Scientist: A tyrosine on one of the target's loops lies against both helices of an 82-residue minibinder. The target is a RidA family protein, or possibly one domain of it.

Target sequence: MKFVQTEKAPSAIGPYSQAAVVNGMVYTSGQIALTPQGSDELLREDVGVQAVRVLENLKAVLEEAGSSMENVVKTTIFLADMDSFGTVNEVYEKAFGDHKPARSTVAVKTLPKNALVEIDAVALLNDYSY

Starting binder: SAAELRAKEEELLNLEGWYGSIQRFLMTIREIMEFLESTGNPNFTPEDRRGLRELEQALEEGLEAFEEQMEAVEAEIAELAS

Structure prediction before any mutation:
Amino acid sequence: MKFVQTEKAPSAIGPYSQAAVVNGMVYTSGQIALTPQGSDELLREDVGVQAVRVLENLKAVLEEAGSSMENVVKTTIFLADMDSFGTVNEVYEKAFGDHKPARSTVAVKTLPKNALVEIDAVALLNDYSY
Amino acid sequence: SAAELRAKEEELLNLEGWYGSIQRFLMTIREIMEFLESTGNPNFTPEDRRGLRELEQALEEGLEAFEEQMEAVEAEIAELAS
Repeated sequence: MKFVQTEKAPSAIGPYSQAAVVNGMVYTSGQIALTPQGSDELLREDVGVQAVRVLENLKAVLEEAGSSMENVVKTTIFLADMDSFGTVNEVYEKAFGDHKPARSTVAVKTLPKNALVEIDAVALLNDYSY
Repeated sequence: SAAELRAKEEELLNLEGWYGSIQRFLMTIREIMEFLESTGNPNFTPEDRRGLRELEQALEEGLEAFEEQMEAVEAEIAELAS
């Protein structure tokens, strides 16, 4: 098993990693729109801007793990408000292009730092083949 | 003061947000361990199990730390609201 850490995504806020790699799979922690330096300035922006940053953070963590956006098999999107679904979906579709991982979207009461969106992912390693 | 109360209420919401995020990751890690153990996956080594247990423990310790902070902030809110 491998713990993932990269400077290209925000550091974890506790004694845990940005992702875990086990049995050929990558499991990310949830990402919010912090900058890689840990700044929360984007959390005052609209949910579309936040979603872009979230997906950039997710991409950086996946690549550090030895995976990629193209190898994501499942995402979970947590929204502060379901009315944001359309906006987040537009950004999400651009980030994945022709790739269409399984997806769940749910509303939650509270996200860290009053974020509007959080996304986690499950992915295969790029070299995951027999 | 009213400003202090609002600041503490915002702090509590932030702590609750991080608690939820950590809890969700912990649930994922527990589900992975249970699944891999139940299938007898030959690529799930004793070292992989130990590493997942260490991560589980770290996440549990994180939840406890946030829970303690939330309790302290809740007490401050109650005092400021009196």

How do they fit together?

Colleague: That tyrosine is the target's Tyr16. The binder's first helix lies across loops and strands, placing Trp18 against target Ile13, Ile32, Pro112 and Lys113. Its second helix runs past target Met1, Phe3 and Val22. Every structure and shift in binding here is computed, not measured. Each candidate is compared with the parent, the best design so far.

Scientist: With histidine in place of the binder's Ser21, would binding be weaker than the parent's?

Colleague: No, it is predicted to be about the same. Serine, in the first helix, hydrogen-bonds to target Glu118. Histidine keeps that bond, adds one to Tyr16 and rests against Gly30 and Pro112. The extra contacts bring no clear gain, so the parent stays.

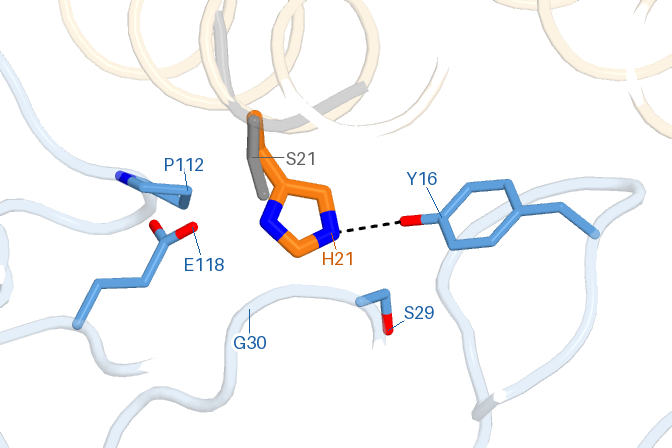
Histidine in place of Ser21 near target Tyr16, Gly30, Pro112 and Glu118, with the old side chain gray, the new one orange and target residues blue. Throughout, dashed lines are the polar contacts of just the one model drawn; the description keeps to bonds found in a majority of the models.

Scientist: Are lysine in place of the binder's Thr28 and alanine in place of its Ile32 an improvement?

Colleague: Yes, a large predicted improvement, and this becomes the parent. In the first helix, threonine only grazes target Tyr27, whereas lysine lies along it and forms a salt bridge with Asp120. Alanine still meets Tyr27, as isoleucine does, though binder Ala58 loosens from target Pro15. The charge pair is a plausible cause, but the changes come together.

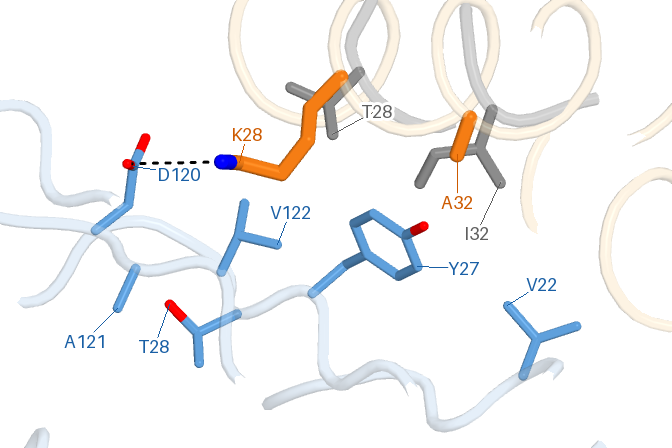
Lysine in place of Thr28 and alanine in place of Ile32, near target Tyr27 and Asp120.

Scientist: Is tyrosine in place of Arg24, with tryptophan in place of Asp48, better, worse or the same?

Colleague: Far worse, by prediction. The binder's Arg24 lies against target Phe78 and pairs with Glu118, while its Asp48, in the second helix, hydrogen-bonds to the backbone of target Met1 and touches Val22. The candidate has no reliable placement. Trading either charge for a bulky ring could be responsible.

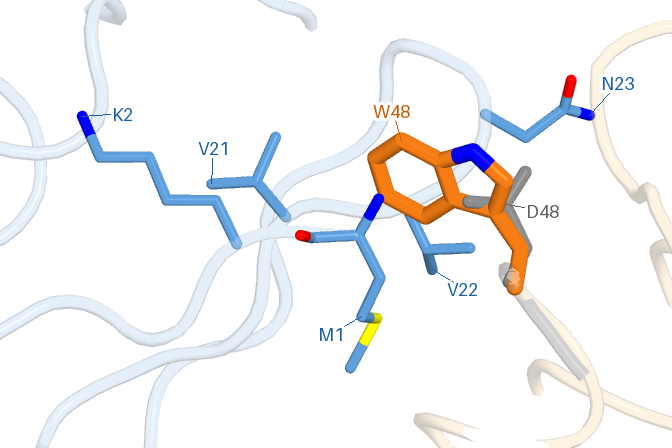
Tryptophan in place of Asp48, overlaid on the parent's pose near target Met1, Val22 and Asn23.

Scientist: What affinity change is expected from valine in place of Ile29 and threonine in place of Asn41?

Colleague: A decrease. Binder Ile29, in the first helix, brushes target Tyr27, and the shorter valine makes no lasting contact. In the binder's loop, asparagine and threonine both just skim target Asn23. Such faint contacts explain little of the loss.

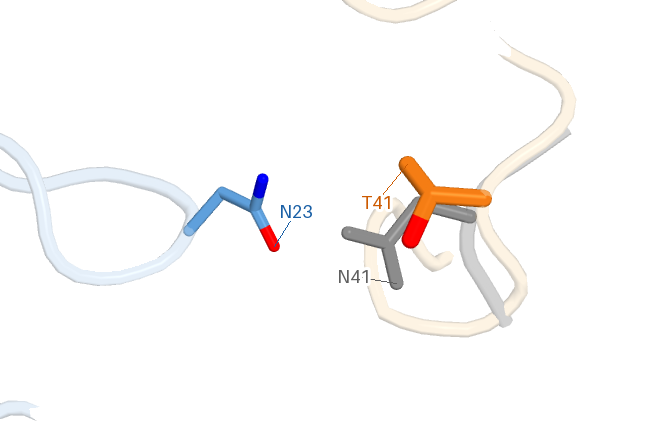
Threonine in place of Asn41, near target Asn23.

Scientist: Briefly, what should histidine in place of Ser21 do on the current parent?

Colleague: It is expected to enhance binding, and it is carried forward. Histidine again keeps serine's bond to target Glu118 while reaching Tyr16, Gly30 and Pro112. Binder Lys28 also settles against the target's Thr28. The ring's benefit seems to depend on having Lys28, Ala32 or both farther along the helix.

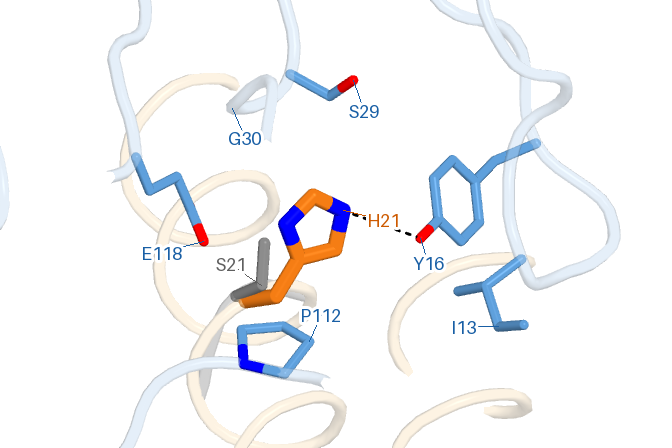
Histidine in place of Ser21, among target Tyr16, Ser29, Gly30, Pro112 and Glu118.

Scientist: Suppose isoleucine goes in place of Glu16. Is binding predicted to drop?

Colleague: Yes, it is. Either side chain at this position in the binder's first helix barely reaches target Thr110, so the contacts give no reason. Perhaps a charge suits this edge of the interface better than a hydrophobic group.

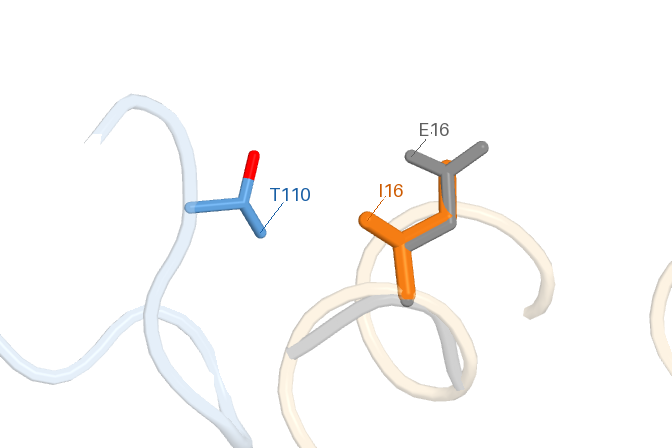
Isoleucine in place of Glu16, near target Thr110.

Scientist: Would lysine in place of Arg24, with methionine in place of Leu52, bind less well?

Colleague: Yes, much less well in the prediction, with no dependable pose. Lysine retains the charge but lacks arginine's flat, branched tip, which may suit target Phe78 and Glu118. Binder Leu52, in the second helix, nestles against target Met1 and Val22, where a more flexible methionine might fit poorly. Either change could be the cause.

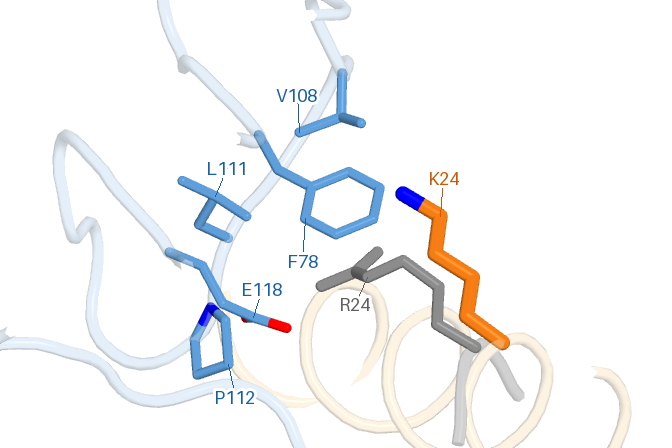
Lysine in place of Arg24, overlaid on the parent's pose near target Phe78 and Glu118.

Scientist: Do arginine in place of Leu36 and tyrosine in place of Leu59 improve on the parent?

Colleague: No, they are a large predicted step backward. Binder Leu36, in the first helix, covers target Val22 and Asn23, and Leu59, in the second, meets Tyr16. The candidate finds no convincing position. A charge beside the valine or a larger ring against Tyr16 might disrupt the fit.

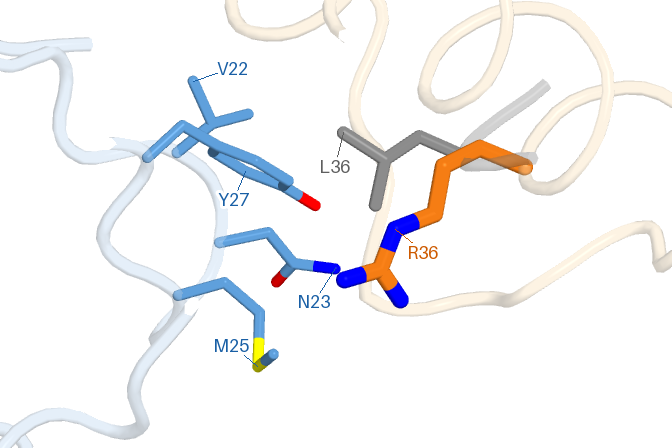
Arginine in place of Leu36, near target Val22, Asn23, Met25 and Tyr27.

Scientist: Is threonine in place of Gly62 better, worse or the same?

Colleague: About the same, as modelled, so it is not kept. Glycine in the binder's second helix makes no persistent contact, while threonine lightly touches target Gly14, Pro15 and Tyr16. Binder His21 draws against target Glu118, but binder Ile22 loses its contact with Tyr16, so the effects may cancel.

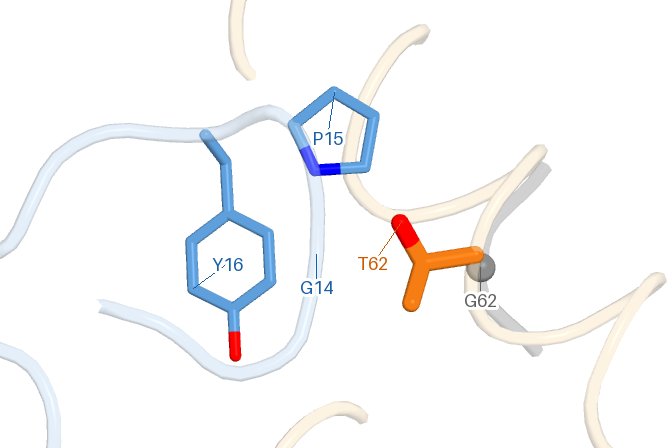
Threonine in place of Gly62, beside target Gly14, Pro15 and Tyr16.

Scientist: What shift in affinity is expected with glutamine in place of Ala58?

Colleague: None to speak of, and the parent stays. Alanine, in the second helix, hardly reaches target Pro15, while the longer glutamine rests on it. Binder His21 again closes on target Glu118, and binder Glu16 forms a salt bridge with target Lys109. More contacts need not mean tighter predicted binding.

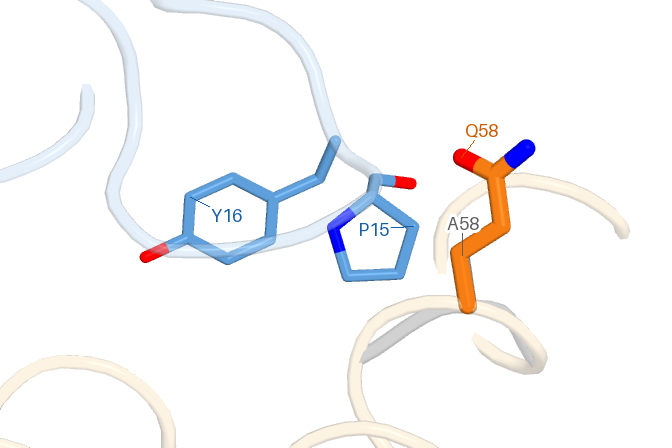
Glutamine in place of Ala58, beside target Pro15 and Tyr16.

Scientist: In short, what is the effect of phenylalanine in place of Asn14 and alanine in place of Leu59?

Colleague: They are expected to diminish binding greatly. Binder Asn14, early in the first helix, hydrogen-bonds to the backbone of target Lys113, but phenylalanine's ring cannot and only grazes that residue. Alanine gives up leucine's contact with target Tyr16 and just brushes Pro15. Binder Lys28 also leaves target Thr28. Both the polar and the hydrophobic losses may matter.

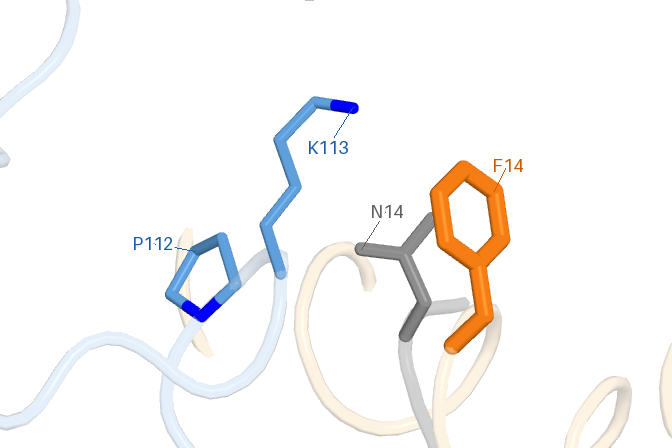
Phenylalanine in place of Asn14, near target Pro112 and Lys113.

Scientist: Assume lysine in place of Ala32 and glutamate in place of Asn43. Does predicted binding fall?

Colleague: Yes, sharply, and no trustworthy pose emerges. Binder Ala32 sits against target Tyr27, while Asn43, in the binder's loop, only skims target Asn23. Alanine and isoleucine both fit at 32, so a long, charged side chain there is suspect, though the glutamate may contribute.

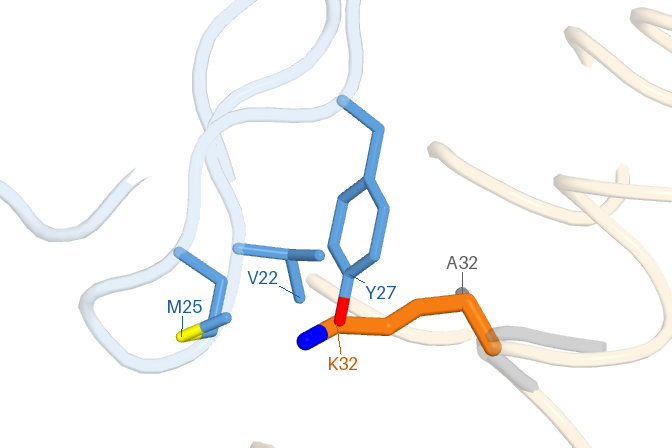
Lysine in place of Ala32, overlaid on the parent's pose near target Val22, Met25 and Tyr27.

Scientist: Would glutamine in place of Phe44 and glutamate in place of Asp48 weaken binding?

Colleague: Yes, substantially, according to the prediction. Phe44, in the binder's loop, covers target Val22, whereas glutamine finds no stable partner. Glutamate bonds to the backbone of target Asn23 instead of Met1 and gives up aspartate's Val22 contact. The binder shifts, parting its Trp18, Phe25 and Lys28 from target Ile32, Tyr16 and Thr28, respectively. This end of the interface seems to position the rest.

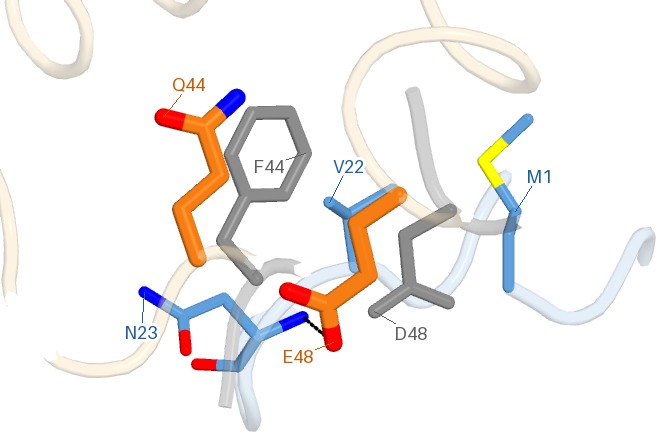
Glutamine in place of Phe44 and glutamate in place of Asp48, near target Met1, Val22 and Asn23.

Scientist: Is aspartate in place of Asn14, with threonine in place of Lys28, an improvement?

Colleague: No, it is a predicted step backward. Aspartate preserves the backbone bond to target Lys113 and lies against that residue. Threonine still meets target Tyr27 but loses lysine's contact with target Thr28 and its salt bridge to Asp120. That missing charge pair is the likelier cause, although it is not isolated.

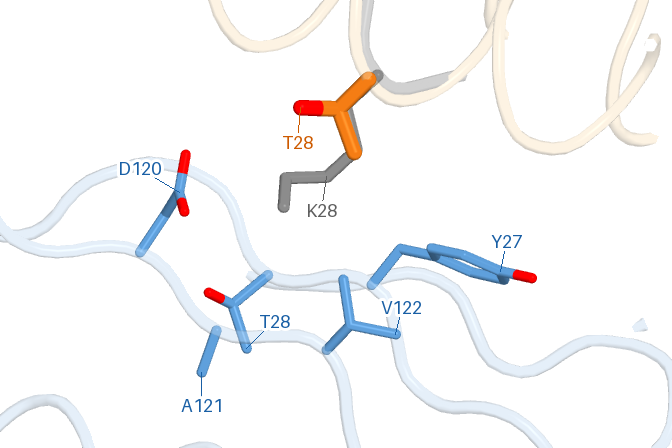
Threonine in place of Lys28, near target Tyr27, Thr28 and Asp120.

Scientist: Are isoleucine in place of Phe25 and asparagine in place of Lys28 better, worse or the same?

Colleague: Far worse in the model, with no credible placement. Binder Phe25, midway along the first helix, spans target Tyr16, Thr28 and Ser29, a surface isoleucine may be too small to cover. Asparagine, being short and neutral, cannot replace lysine's salt bridge to target Asp120. Their shares of the loss are unclear.

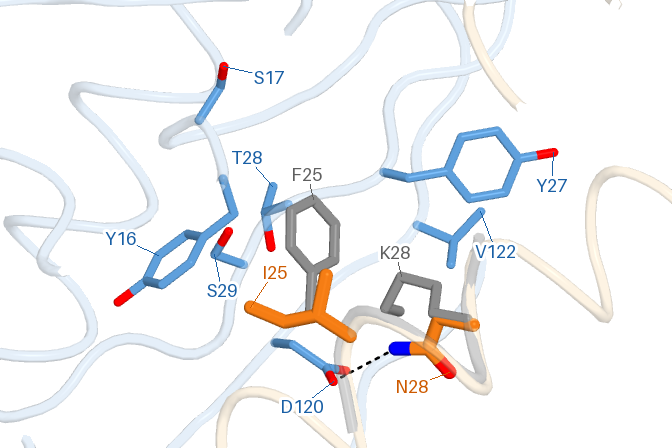
Isoleucine in place of Phe25 and asparagine in place of Lys28, near target Tyr16, Tyr27, Ser29 and Asp120.

Scientist: What affinity change is expected with glutamine in place of Ala58 and threonine in place of Gly62 together?

Colleague: An increase, making this the parent. Where alanine brushes target Pro15, glutamine brushes Tyr16 too. Threonine adds light touches on Gly14, Pro15 and Tyr16 that glycine lacks, and binder His21 presses against target Glu118. Neither change helps alone. A turn apart on the helix, they may jointly support the target's loop, though these slight contacts do not fully explain the gain.

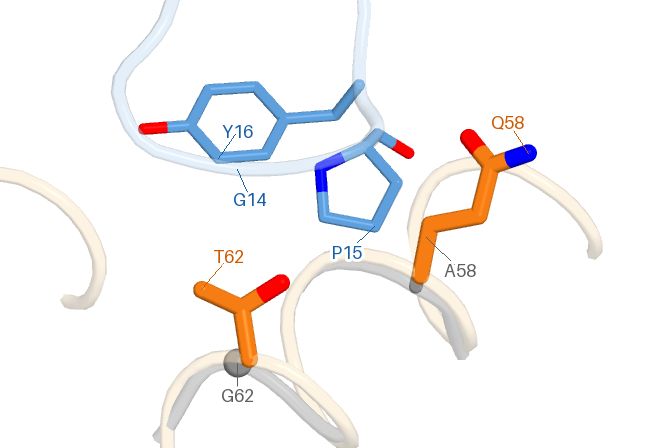
Glutamine in place of Ala58 and threonine in place of Gly62, beside target Gly14, Pro15 and Tyr16.

Scientist: Briefly, what should serine in place of His21 and aspartate in place of Asn41 do?

Colleague: They are expected to diminish binding. In this parent, histidine hydrogen-bonds to target Ser29 and Glu118 and rests against Gly30, Pro112 and Glu118. Serine retains only the Glu118 bond and Pro112 contact. Aspartate loses asparagine's hydrogen bond to target Asn23. Binder Trp18 gains target Leu34, but binder Lys28 leaves target Thr28. The result fits histidine's earlier benefit, though both changes may count.

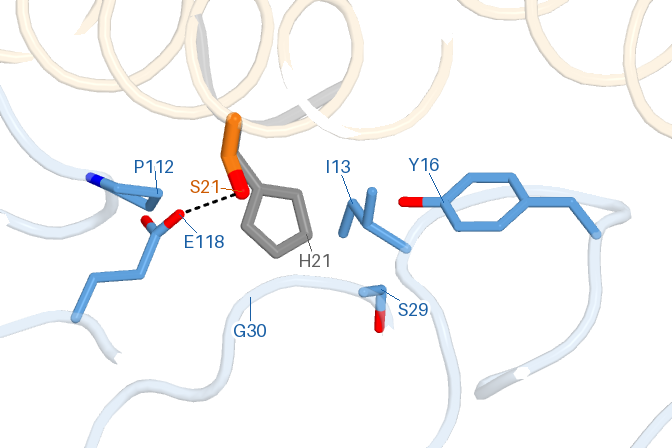
Serine in place of His21, near target Ser29, Gly30, Pro112 and Glu118.

Scientist: Which design is best overall?

Colleague: The one that adds His21, Lys28, Ala32, Gln58 and Thr62 to the starting binder. It is predicted to bind far better than the start, and its interface is modelled with confidence.

Final binder: SAAELRAKEEELLNLEGWYGHIQRFLMKIREAMEFLESTGNPNFTPEDRRGLRELEQQLEETLEAFEEQMEAVEAEIAELAS

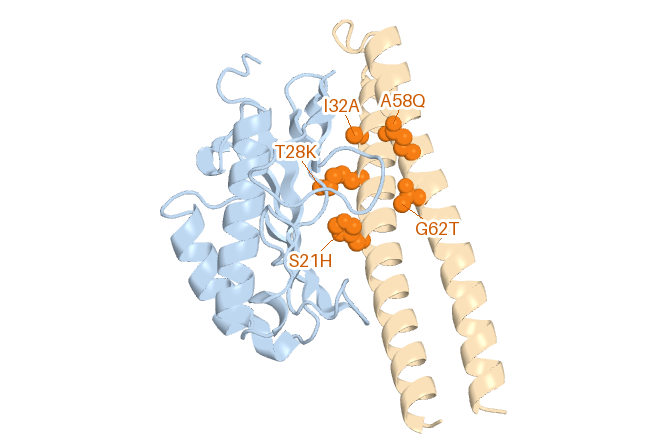
The final complex, with the target pale blue, the binder pale orange and side chains that differ from the start as orange spheres.

Scientist: So what does this target want from a binder?

Colleague: The predictions favor a first helix that answers the target's acidic strand: Arg24 facing Glu118 and Phe78, Lys28 reaching Asp120 across Tyr27, and His21 hydrogen-bonding near Ser29 and Glu118. At binder position 14, they favor a small polar side chain that can bond to the backbone of target Lys113.

They also favor hydrophobic cover, with binder Phe25 and Leu59 against target Tyr16, binder Leu36, Phe44 and Leu52 around target Val22, and compact Ala32 on target Tyr27. Binder Asp48 holds the backbone of target Met1, while Gln58 and Thr62 help as a pair beside the Tyr16 loop. Binder Trp18, Ile22 and Phe66 contact target Ile13, and Leu55 meets target Phe3, but their importance is untested.

Most losses involve paired changes, so the cautions are inferences. The predictions argue against putting charges at binder positions 32 and 36, making 16 hydrophobic, resizing 25 or 59, stripping the ring from 44 or the charge from 28, and assuming that similar side chains can stand in for Arg24, Asp48 or Leu52.